User: The target is the reductase component of 4-hydroxyphenylacetate 3-monooxygenase, and the binder is an 84-residue minibinder.

Target: MSDTKQTVDQIRAVFGDAMRHVTATVHAITAGRDGDRHGILATAVSSLSFDPPSLLVCINRSASLHQPLATAEIFAVNVLGLENKELAQLFVDARGEDRFSLGDWQDVAGAPVLQDAQSTFVCRTVDRHEFGTHTIFIGELVHAAHRRNSAPLTYYDREFIDPASADPAS

Starting design: QSFPEEMLELFKAKNFEGMQKLLKKYYKELMKTISNEEDKKKLKEIYKQFEIFLKFFPSGGDSFQFRIMLNQYLDGFEDLEKKQ

In silico complex, binder last:
């Protein structure tokens, strides 16, 4: 018998280990209004189309944001910058409204938007697809902003890194 | 001390075997309090995925991606507990 096919458990082990070695931009995905705001950190965010301008986010069905996002029309994608490192840590350590106790959060087009994020996109959900543990939410942009001189908060292995300071032997 | 707080303490102590044991214990206890069949099914699904996550997603300590995913599973348990 050939031993070339991986089992599901072997794939899970390799996948889990490999995920630590994938560079990722950190996003805060937010929805709701004052007193009932929800947010999580996520790395599974991608641009989708320019016509219409759109993106997708992959949200675990067990995440606190999932149910509010499944019923909301509007959510924000806040691309965190290096200056938002403490906020990213707070989002991991705190729960519920306590996640919004740091940073300048304003309601923009119906969602909580971090004013000093590297980039912010407010989206209207136009489609969704479930697979496994996650729902893919497809959002058409209704608002976008960015800061030209802000580097994205990037995570590699167990460290936050500054991609602008990295010098690949050039 | 809440289940999320205990799990985070075990994570900070890098006691991943303890995390797996606590998850199983708490799952059994929470399941006893649930009467709604749909909620039971939801908890079983979360437990299965959380167990797989703790077994296979890297236990190499303070990975930020691990902490993000851990919090998502803790959210699922907490939301079901509060609903009861």
């Amino acid at each position: 018998m050939s031993d070339t096919k991986q089992t599901v458990d072997q794939i899970r082990a390799v996948f889990g280990d490999a995920m630590r070695h994938v560079t990722a931009t950190v996003h805060a995905i937010t929805a709701g209004r004052d007193g009932d705001r929800h947010g999580i950190l996520a790395t599974a965010v991608s641009s989708l189309s320019f016509d219409p301008p759109s993106l997708l986010v992959c949200i675990n069905r067990s995440a606190s944001l999932h149910q509010p996002l499944a019923t909301a029309e509007i959510f924000a994608v806040n691309v965190l910058g290096l200056e938002n490192k403490e906020l990213a840590q707070l989002f991991v350590d705190a729960r519920g409204e306590d996640r919004f106790s740091l940073g300048d959060w304003q309601d923009v087009a119906g969602a909580p938007v971090l004013q000093d994020a590297q980039s912010t996109f407010v989206c209207r959900t136009v489609d969704r697809h479930e697979f496994g543990t996650h729902t893919i939410f497809i959002g058409e942009l209704v608002h976008a902003a960015h800061r030209r001189n802000s580097a994205p908060l990037t995570y590699y292995d167990r460290e936050f890194i500054d991609p602008a300071s990295a010098d690949p032997a050039s | 001390q809440s289940f999320p707080e205990e799990m985070l303490e075990l994570f900070k102590a890098k006691n991943f075997e303890g995390m797996q044991k606590l998850l199983k214990k708490y799952y059994k206890e929470l399941m006893k309090t649930i009467s709604n069949e749909e909620d039971k099914k939801k908890l079983k699904e979360i437990y299965k995925q959380f167990e797989i996550f703790l077994k296979f997603f890297p236990s190499g300590g303070d990975s930020f991606q691990f902490r993000i995913m851990l919090n998502q599973y803790l959210d699922g348990f907490e939301d079901l507990e509060k609903k009861q």

How does this design sit?

Expert: All structures and binding outcomes here are computed, not measured. The binder's helix 3 lies across the target's Arg12, Gly16 and Met19. From helix 4, Phe64 nestles among the target's Leu41, Ala88, Val92, Tyr155 and Phe160, while Asp75 hydrogen-bonds to target Ser64 and pairs with target Arg95.

User: What happens in a first trial of Ser63Asp, Phe64Trp and Arg67His?

Expert: Besides Phe64's hydrophobic site, this involves loop residue Ser63, which grazes target Tyr155, and Arg67, which meets target Val92 and Asp93. The prediction is about level, so the start remains the running best. Asp63 hydrogen-bonds to Tyr155, but Trp64 loses Leu41 and Ala88, and His67 lacks the Asp93 salt bridge. Gains and losses may cancel.

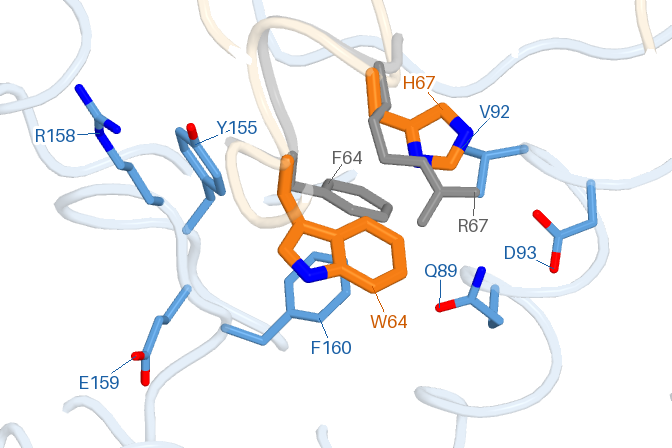
Phe64Trp and Arg67His near target Val92, Asp93 and Tyr155, with old side chains gray, new ones orange and target residues blue. Here and below, any dashes link polar atoms that lie close in one sampled model; the description keeps to bonds found in a majority of the models.

User: And Gly61Arg, Asn71Ser and Glu78Asp?

Expert: Loop residue Gly61 has no lasting contact. In helix 4, Asn71 hydrogen-bonds to target Arg95 and the Val92 backbone, and Glu78 pairs with Arg95. The variant comes out ahead in the prediction and becomes the running best. Ser71 rests against Val92, Asp78 lies against Arg95 while keeping the salt bridge, and Arg61 finds no stable partner. Shorter side chains may let the helix settle closer.

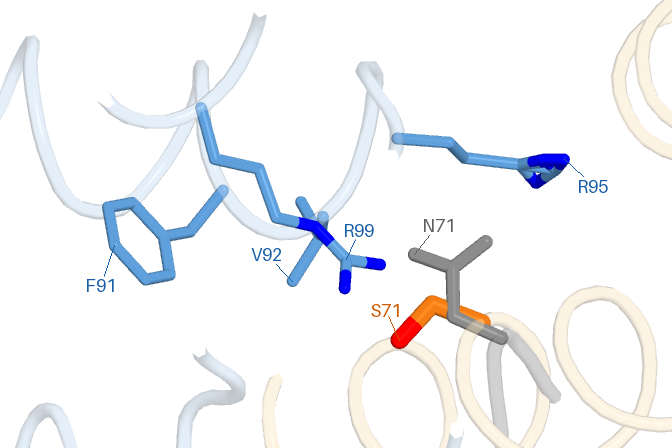
Asn71Ser beside target Val92, Arg95 and Arg99.

User: What about Pro4Val, Phe64Met and Asp79Arg?

Expert: Pro4 in helix 1 touches target Arg95, Phe64 fills its hydrophobic site, and Asp79 brushes target Ser64. This set scores below the running best and has no reliable placement. Losing the aromatic ring could matter, as could adding positive charge near the target's arginines.

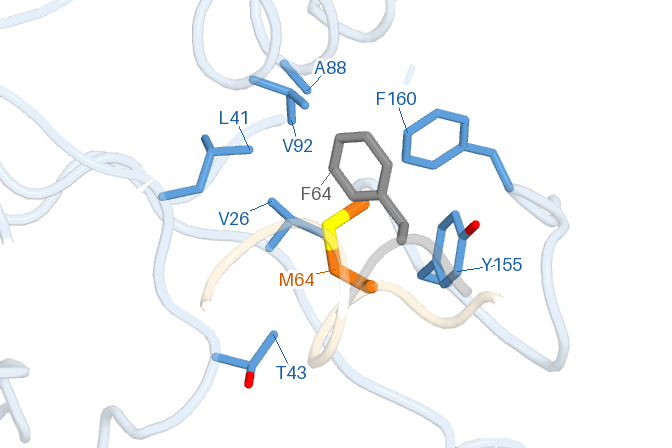
Phe64Met among target Leu41, Val92, Tyr155 and Phe160.

User: How do Leu8Phe, Glu45Asp, Ile52Gln and Asp79Asn fare?

Expert: Leu8, Glu45 and Asp79 only skim the target's Asp93, Arg61 and Ser64 respectively, while Ile52 leans on its Arg12. Together the substitutions are predicted to diminish binding. Phe8 reaches Val92 and Asp45 pairs with target Arg61, but Gln52 mostly loses Arg12. That arginine's hydrocarbon stem may prefer a nonpolar neighbour.

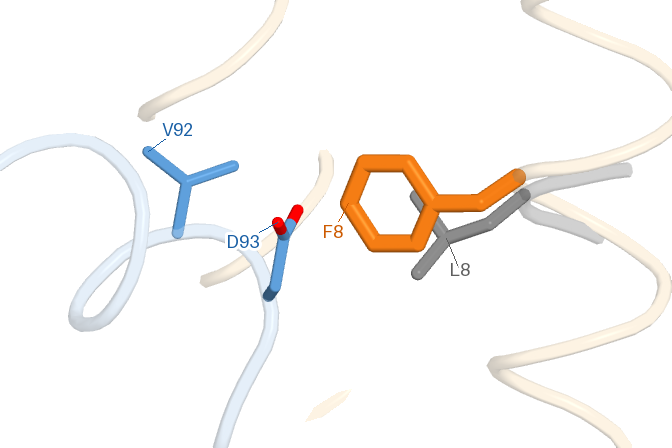
Leu8Phe near target Val92 and Asp93.

User: Suppose Leu8Phe comes with Tyr73Lys and Asp78Glu?

Expert: Leu8 skims target Asp93, Tyr73 in helix 4 covers target Asn60 and Ser62 and hydrogen-bonds to the former, and Asp78 pairs with Arg95. The trial comes out behind in the prediction. Phe8 again reaches Val92 and Glu78 keeps the salt bridge, but Lys73 hardly meets either of the tyrosine's partners. A flexible chain probably replaces that flat ring poorly.

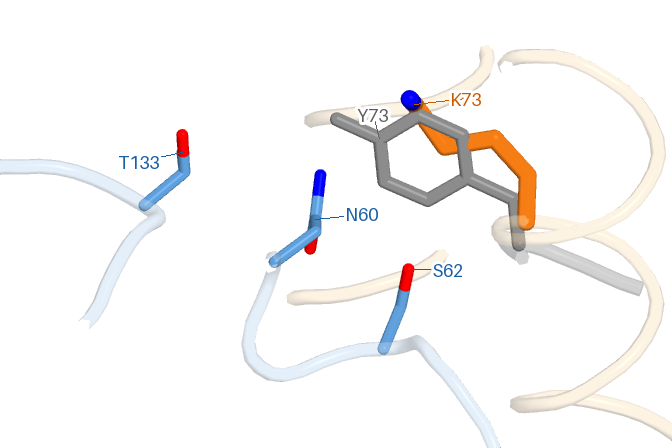
Tyr73Lys by target Asn60, Ser62 and Thr133.

User: What do Gln49Phe, Phe56Glu, Asp62Gly and Phe64Tyr do?

Expert: In helix 3, Gln49 touches target Thr133, and Phe56 touches target Asp9 and Arg12. Asp62 grazes target Tyr155 and Arg158, next to Phe64's site. The variant scores below the running best. The binder shifts, with Phe49, Gly62 and Tyr64 holding no lasting contacts and Glu56 just brushing Ala13. Tyrosine's hydroxyl may suit the hydrophobic site poorly, though the shift obscures the cause.

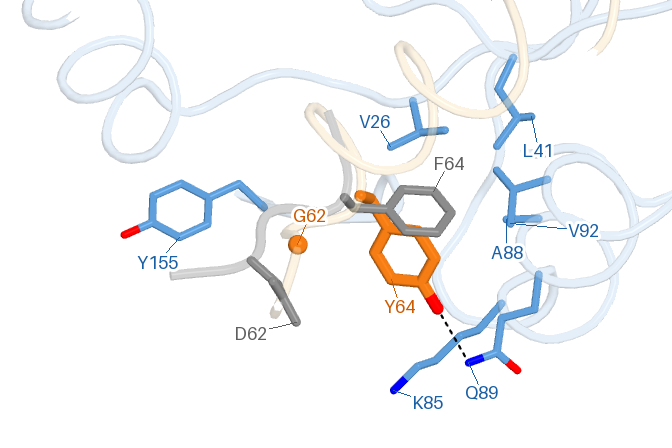
Phe64Tyr and Asp62Gly near target Leu41, Val92 and Tyr155.

User: And Gln49Glu, Arg67Asn, Asp75Ala and Asp78Tyr?

Expert: Gln49 meets target Thr133, Arg67 pairs with target Asp93, and Asp75 and Asp78 pair with target Arg99 and Arg95 respectively. The prediction puts this variant far behind, without a dependable binding position. Removing both carboxylates probably leaves those arginines poorly complemented, and alanine cannot replace Asp75's side-chain hydrogen bond to Ser64.

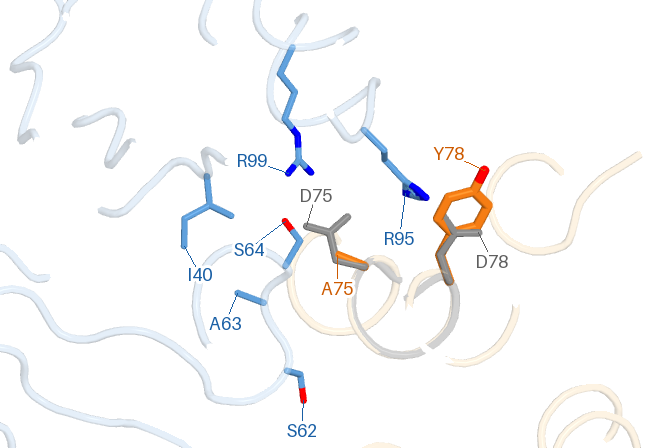
Asp75Ala and Asp78Tyr, overlaid on the earlier pose, near target Ser64, Arg95 and Arg99.

User: What comes of Ile46Met, Ser63Asn and Gln72His?

Expert: Ile46 in helix 3 touches target Ser62, and Ser63 touches target Tyr155. Gln72 in helix 4 meets target Ile40 and Ala63 and hydrogen-bonds to the Leu41 backbone. These substitutions are predicted to boost binding, and all carry forward. His72 keeps the glutamine's contacts and adds Asn60, whereas Met46 and Asn63 make only glancing ones. A ring that both fills space and hydrogen-bonds is the likeliest contributor.

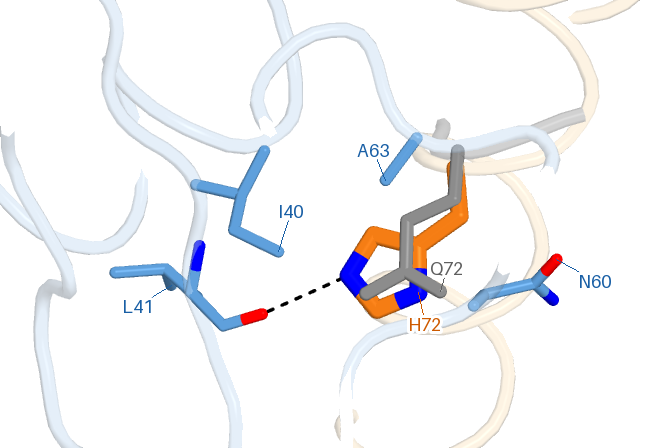
Gln72His among target Ile40, Leu41, Asn60 and Ala63.

User: How about Glu45Asp, Ile68Thr, Tyr73Thr and Asp75His?

Expert: Glu45 pairs with target Arg61, Ile68 rests on target Leu41, and Tyr73 covers target Asn60 and Ser62. Asp75 bonds to target Ser64, Arg95 and Arg99. This trial scores far below the running best, and its placement is uncertain. The threonines offer less surface and histidine lacks the negative charge, so several helix 4 contacts probably weaken together.

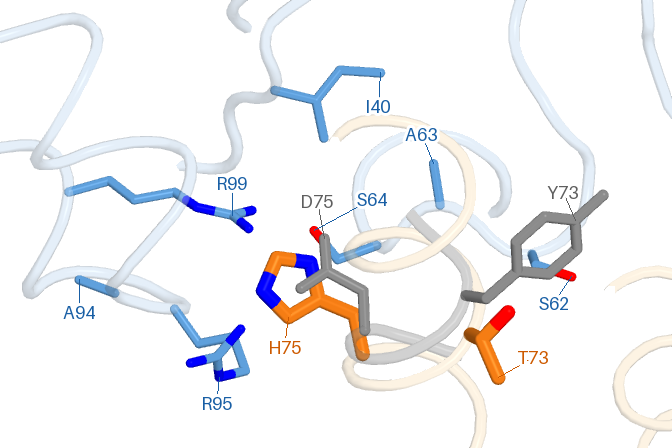
Asp75His and Tyr73Thr, overlaid on the earlier pose, near target Ser62, Ser64, Arg95 and Arg99.

User: What if helix 3 takes Gln49Met, Phe56Gln and Pro58Ala?

Expert: Gln49 touches target Thr133, Phe56 meets target Asp9, Arg12 and Ala13, and Pro58 meets target Gly16, Asp17 and Arg20. Predicted binding is essentially unchanged, and the running best stays. Met49 keeps Thr133, Gln56 makes only light contact, and Ala58 makes none that lasts. This edge may be forgiving, or a new salt bridge from binder Lys12 to target Asp93 may compensate.

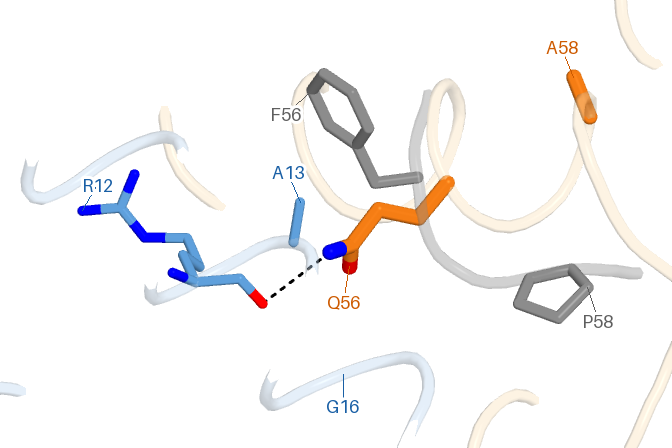
Phe56Gln and Pro58Ala near target Arg12, Ala13 and Gly16, with the old binder overlaid on the new pose.

User: And Phe56Met, Asn63Ser, Gln65Pro and His72Gln?

Expert: Phe56 lies by target Arg12, Asn63 skims target Tyr155, Gln65 hydrogen-bonds to target Thr43, and His72 sits among target Ile40, Asn60 and Ala63. The set is predicted to diminish binding sharply. Met56 keeps only Arg12, Ser63 and Pro65 touch Tyr155, and Gln72 loses Ile40 and Asn60. Asp75 also slips from Ala63 and the Ser64 backbone. Proline and the loss of histidine may together unsettle helix 4.

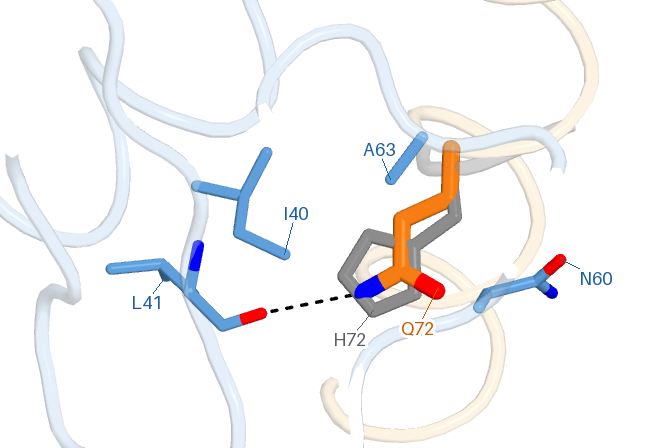
His72Gln beside target Ile40, Leu41, Asn60 and Ala63.

User: What happens with Glu45Asp, Ile52Val, His72Val and Asp75Glu?

Expert: Glu45 pairs with target Arg61, Ile52 leans on target Arg12, His72 bonds to the target's Leu41 backbone, and Asp75 engages target Ser64, Arg95 and Arg99. The variant comes out far behind in the prediction. Asp45 and Glu75 retain the salt bridges, but Val52 scarcely reaches Arg12 and Val72 cannot make the hydrogen bond. Binder Gly76 also loses its backbone bond to target Ser62, suggesting that correct charges cannot rescue an altered fit.

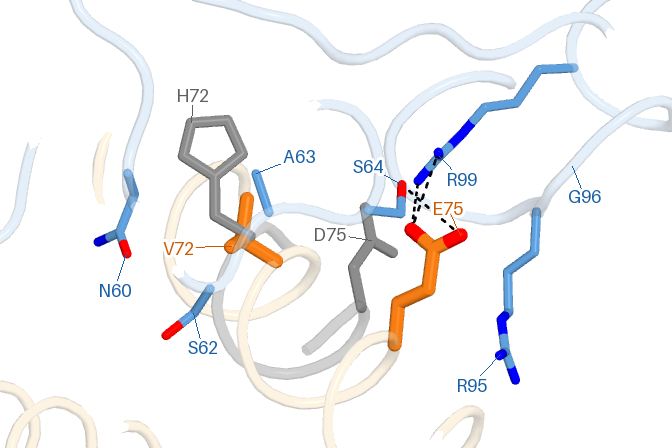
Asp75Glu and His72Val near target Ala63, Ser64, Arg95 and Arg99.

User: What about Lys12Tyr with Arg67Leu?

Expert: Lys12 in helix 1 has no persistent contact, while Arg67 touches target Val92 and pairs with target Asp93. The pair scores above the running best and replaces it. Tyr12 hydrogen-bonds to target Gln89 and Asp93, and Leu67 keeps Val92. Plausibly, tyrosine takes over the polar role while leucine suits the nonpolar valine.

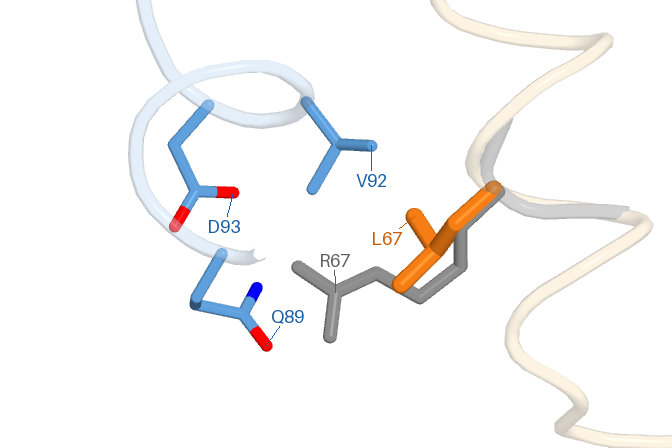
Arg67Leu beside target Gln89, Val92 and Asp93.

User: And Lys42Gln, Pro58Ala, Met69Glu and Asp79Ile?

Expert: Lys42 grazes target Gln67, Asp79 grazes target Ser64, and Pro58 and Met69 have no stable partners here. The prediction puts this variant ahead, making it the running best. Gln42 and Ala58 stay unengaged, but in helix 4 Glu69 hydrogen-bonds to target Asn60 and Ile79 settles against Ser64. Binder Arg61 also bonds to the target's Ala13 backbone. These additions may share the credit.

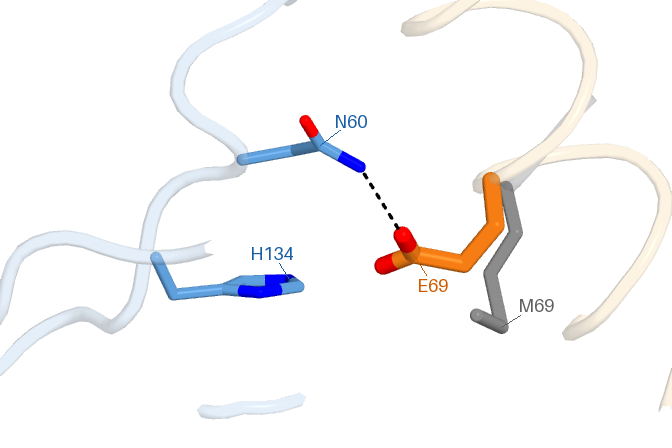
Met69Glu near target Asn60 and His134.

User: How do Asn63Trp, Phe66Thr, Tyr73Ser and Gly76Tyr fare?

Expert: Asn63 skims target Arg20 and Tyr155, Phe66 covers target Gly16 and Met19, Tyr73 bonds to target Asn60, and Gly76 shares a backbone hydrogen bond with target Ser62. The trial is predicted to diminish binding. Trp63 gains contact with Arg20, Tyr155 and Arg158, and Tyr76 keeps the backbone bond. However, Thr66 disengages, and both Ser73 and Glu69 lose Asn60. The lost rings probably outweigh the added ones.

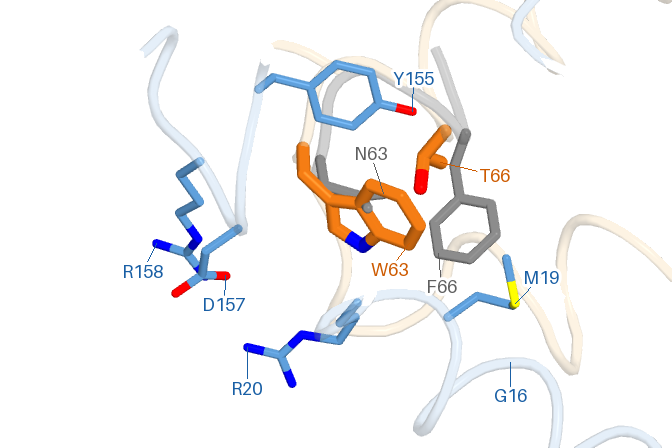
Asn63Trp and Phe66Thr near target Gly16, Met19, Arg20 and Tyr155.

User: And Tyr12His with Ser71Pro?

Expert: Tyr12 hydrogen-bonds to target Gln89 and Asp93, and Ser71 rests against target Val92. This pair scores far below the running best, with no trustworthy pose. Proline probably disrupts the middle of helix 4, and the shorter histidine may not reach tyrosine's partners.

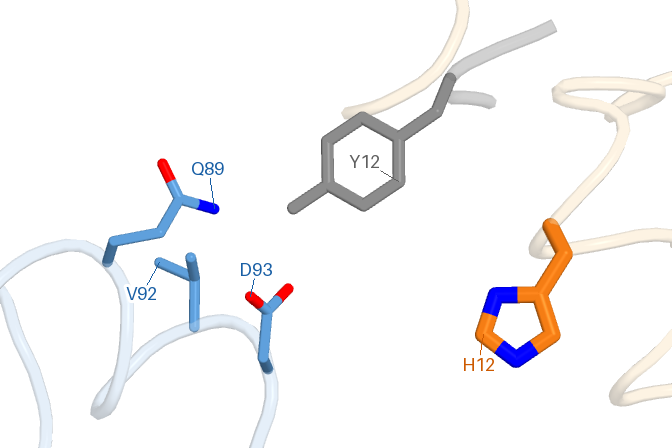
Tyr12His, overlaid on the earlier pose, near target Gln89, Val92 and Asp93.

User: Which design is best overall?

Expert: It is the one completed by Lys42Gln, Pro58Ala, Met69Glu and Asp79Ile. It comes out far ahead of the start in the prediction, with a confidently modelled interface.

Final design: QSFPEEMLELFYAKNFEGMQKLLKKYYKELMKTISNEEDKKQLKEMYKQFEIFLKFFASGRDNFQFLIELSHYLDGFDILEKKQ

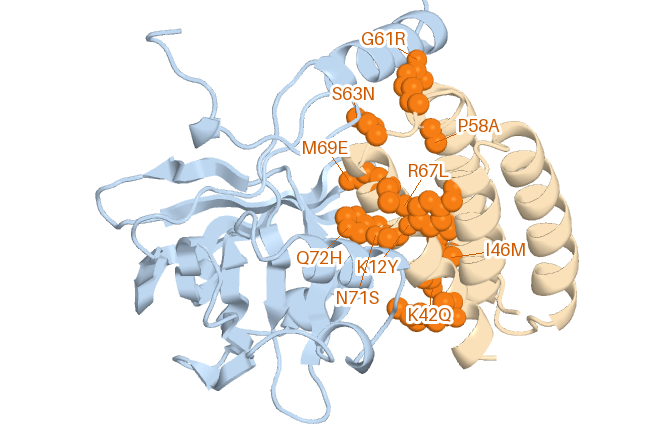
The final complex, with the target pale blue, the binder pale orange and side chains differing from the start as orange spheres.

User: What does this target want from a binder?

Expert: The predictions favor an intact helix 4 carrying most of the interface, though substitutions always come in groups, so individual roles are inferred. Binder position 64 suits a hydrophobic aromatic, with phenylalanine retained and tryptophan apparently tolerated. Phe66, Leu67 and Ile68 cover the target's Met19, Val92 and Leu41, with a small Ser71 alongside. His72 bonds to the target's Leu41 backbone, while Glu69 and Tyr73 bond to its Asn60. Short acids at 75 and 78 face its Arg95 and Arg99.

Elsewhere, the predictions favor binder Tyr12 reaching target Gln89 and Asp93, and nonpolar Ile52 and Phe57 against target Arg12. Positions 49, 56 and 58 look more forgiving. They argue against replacing Asp75, even with glutamate, giving up the rings at 66, 72 and 73, or putting proline into helix 4.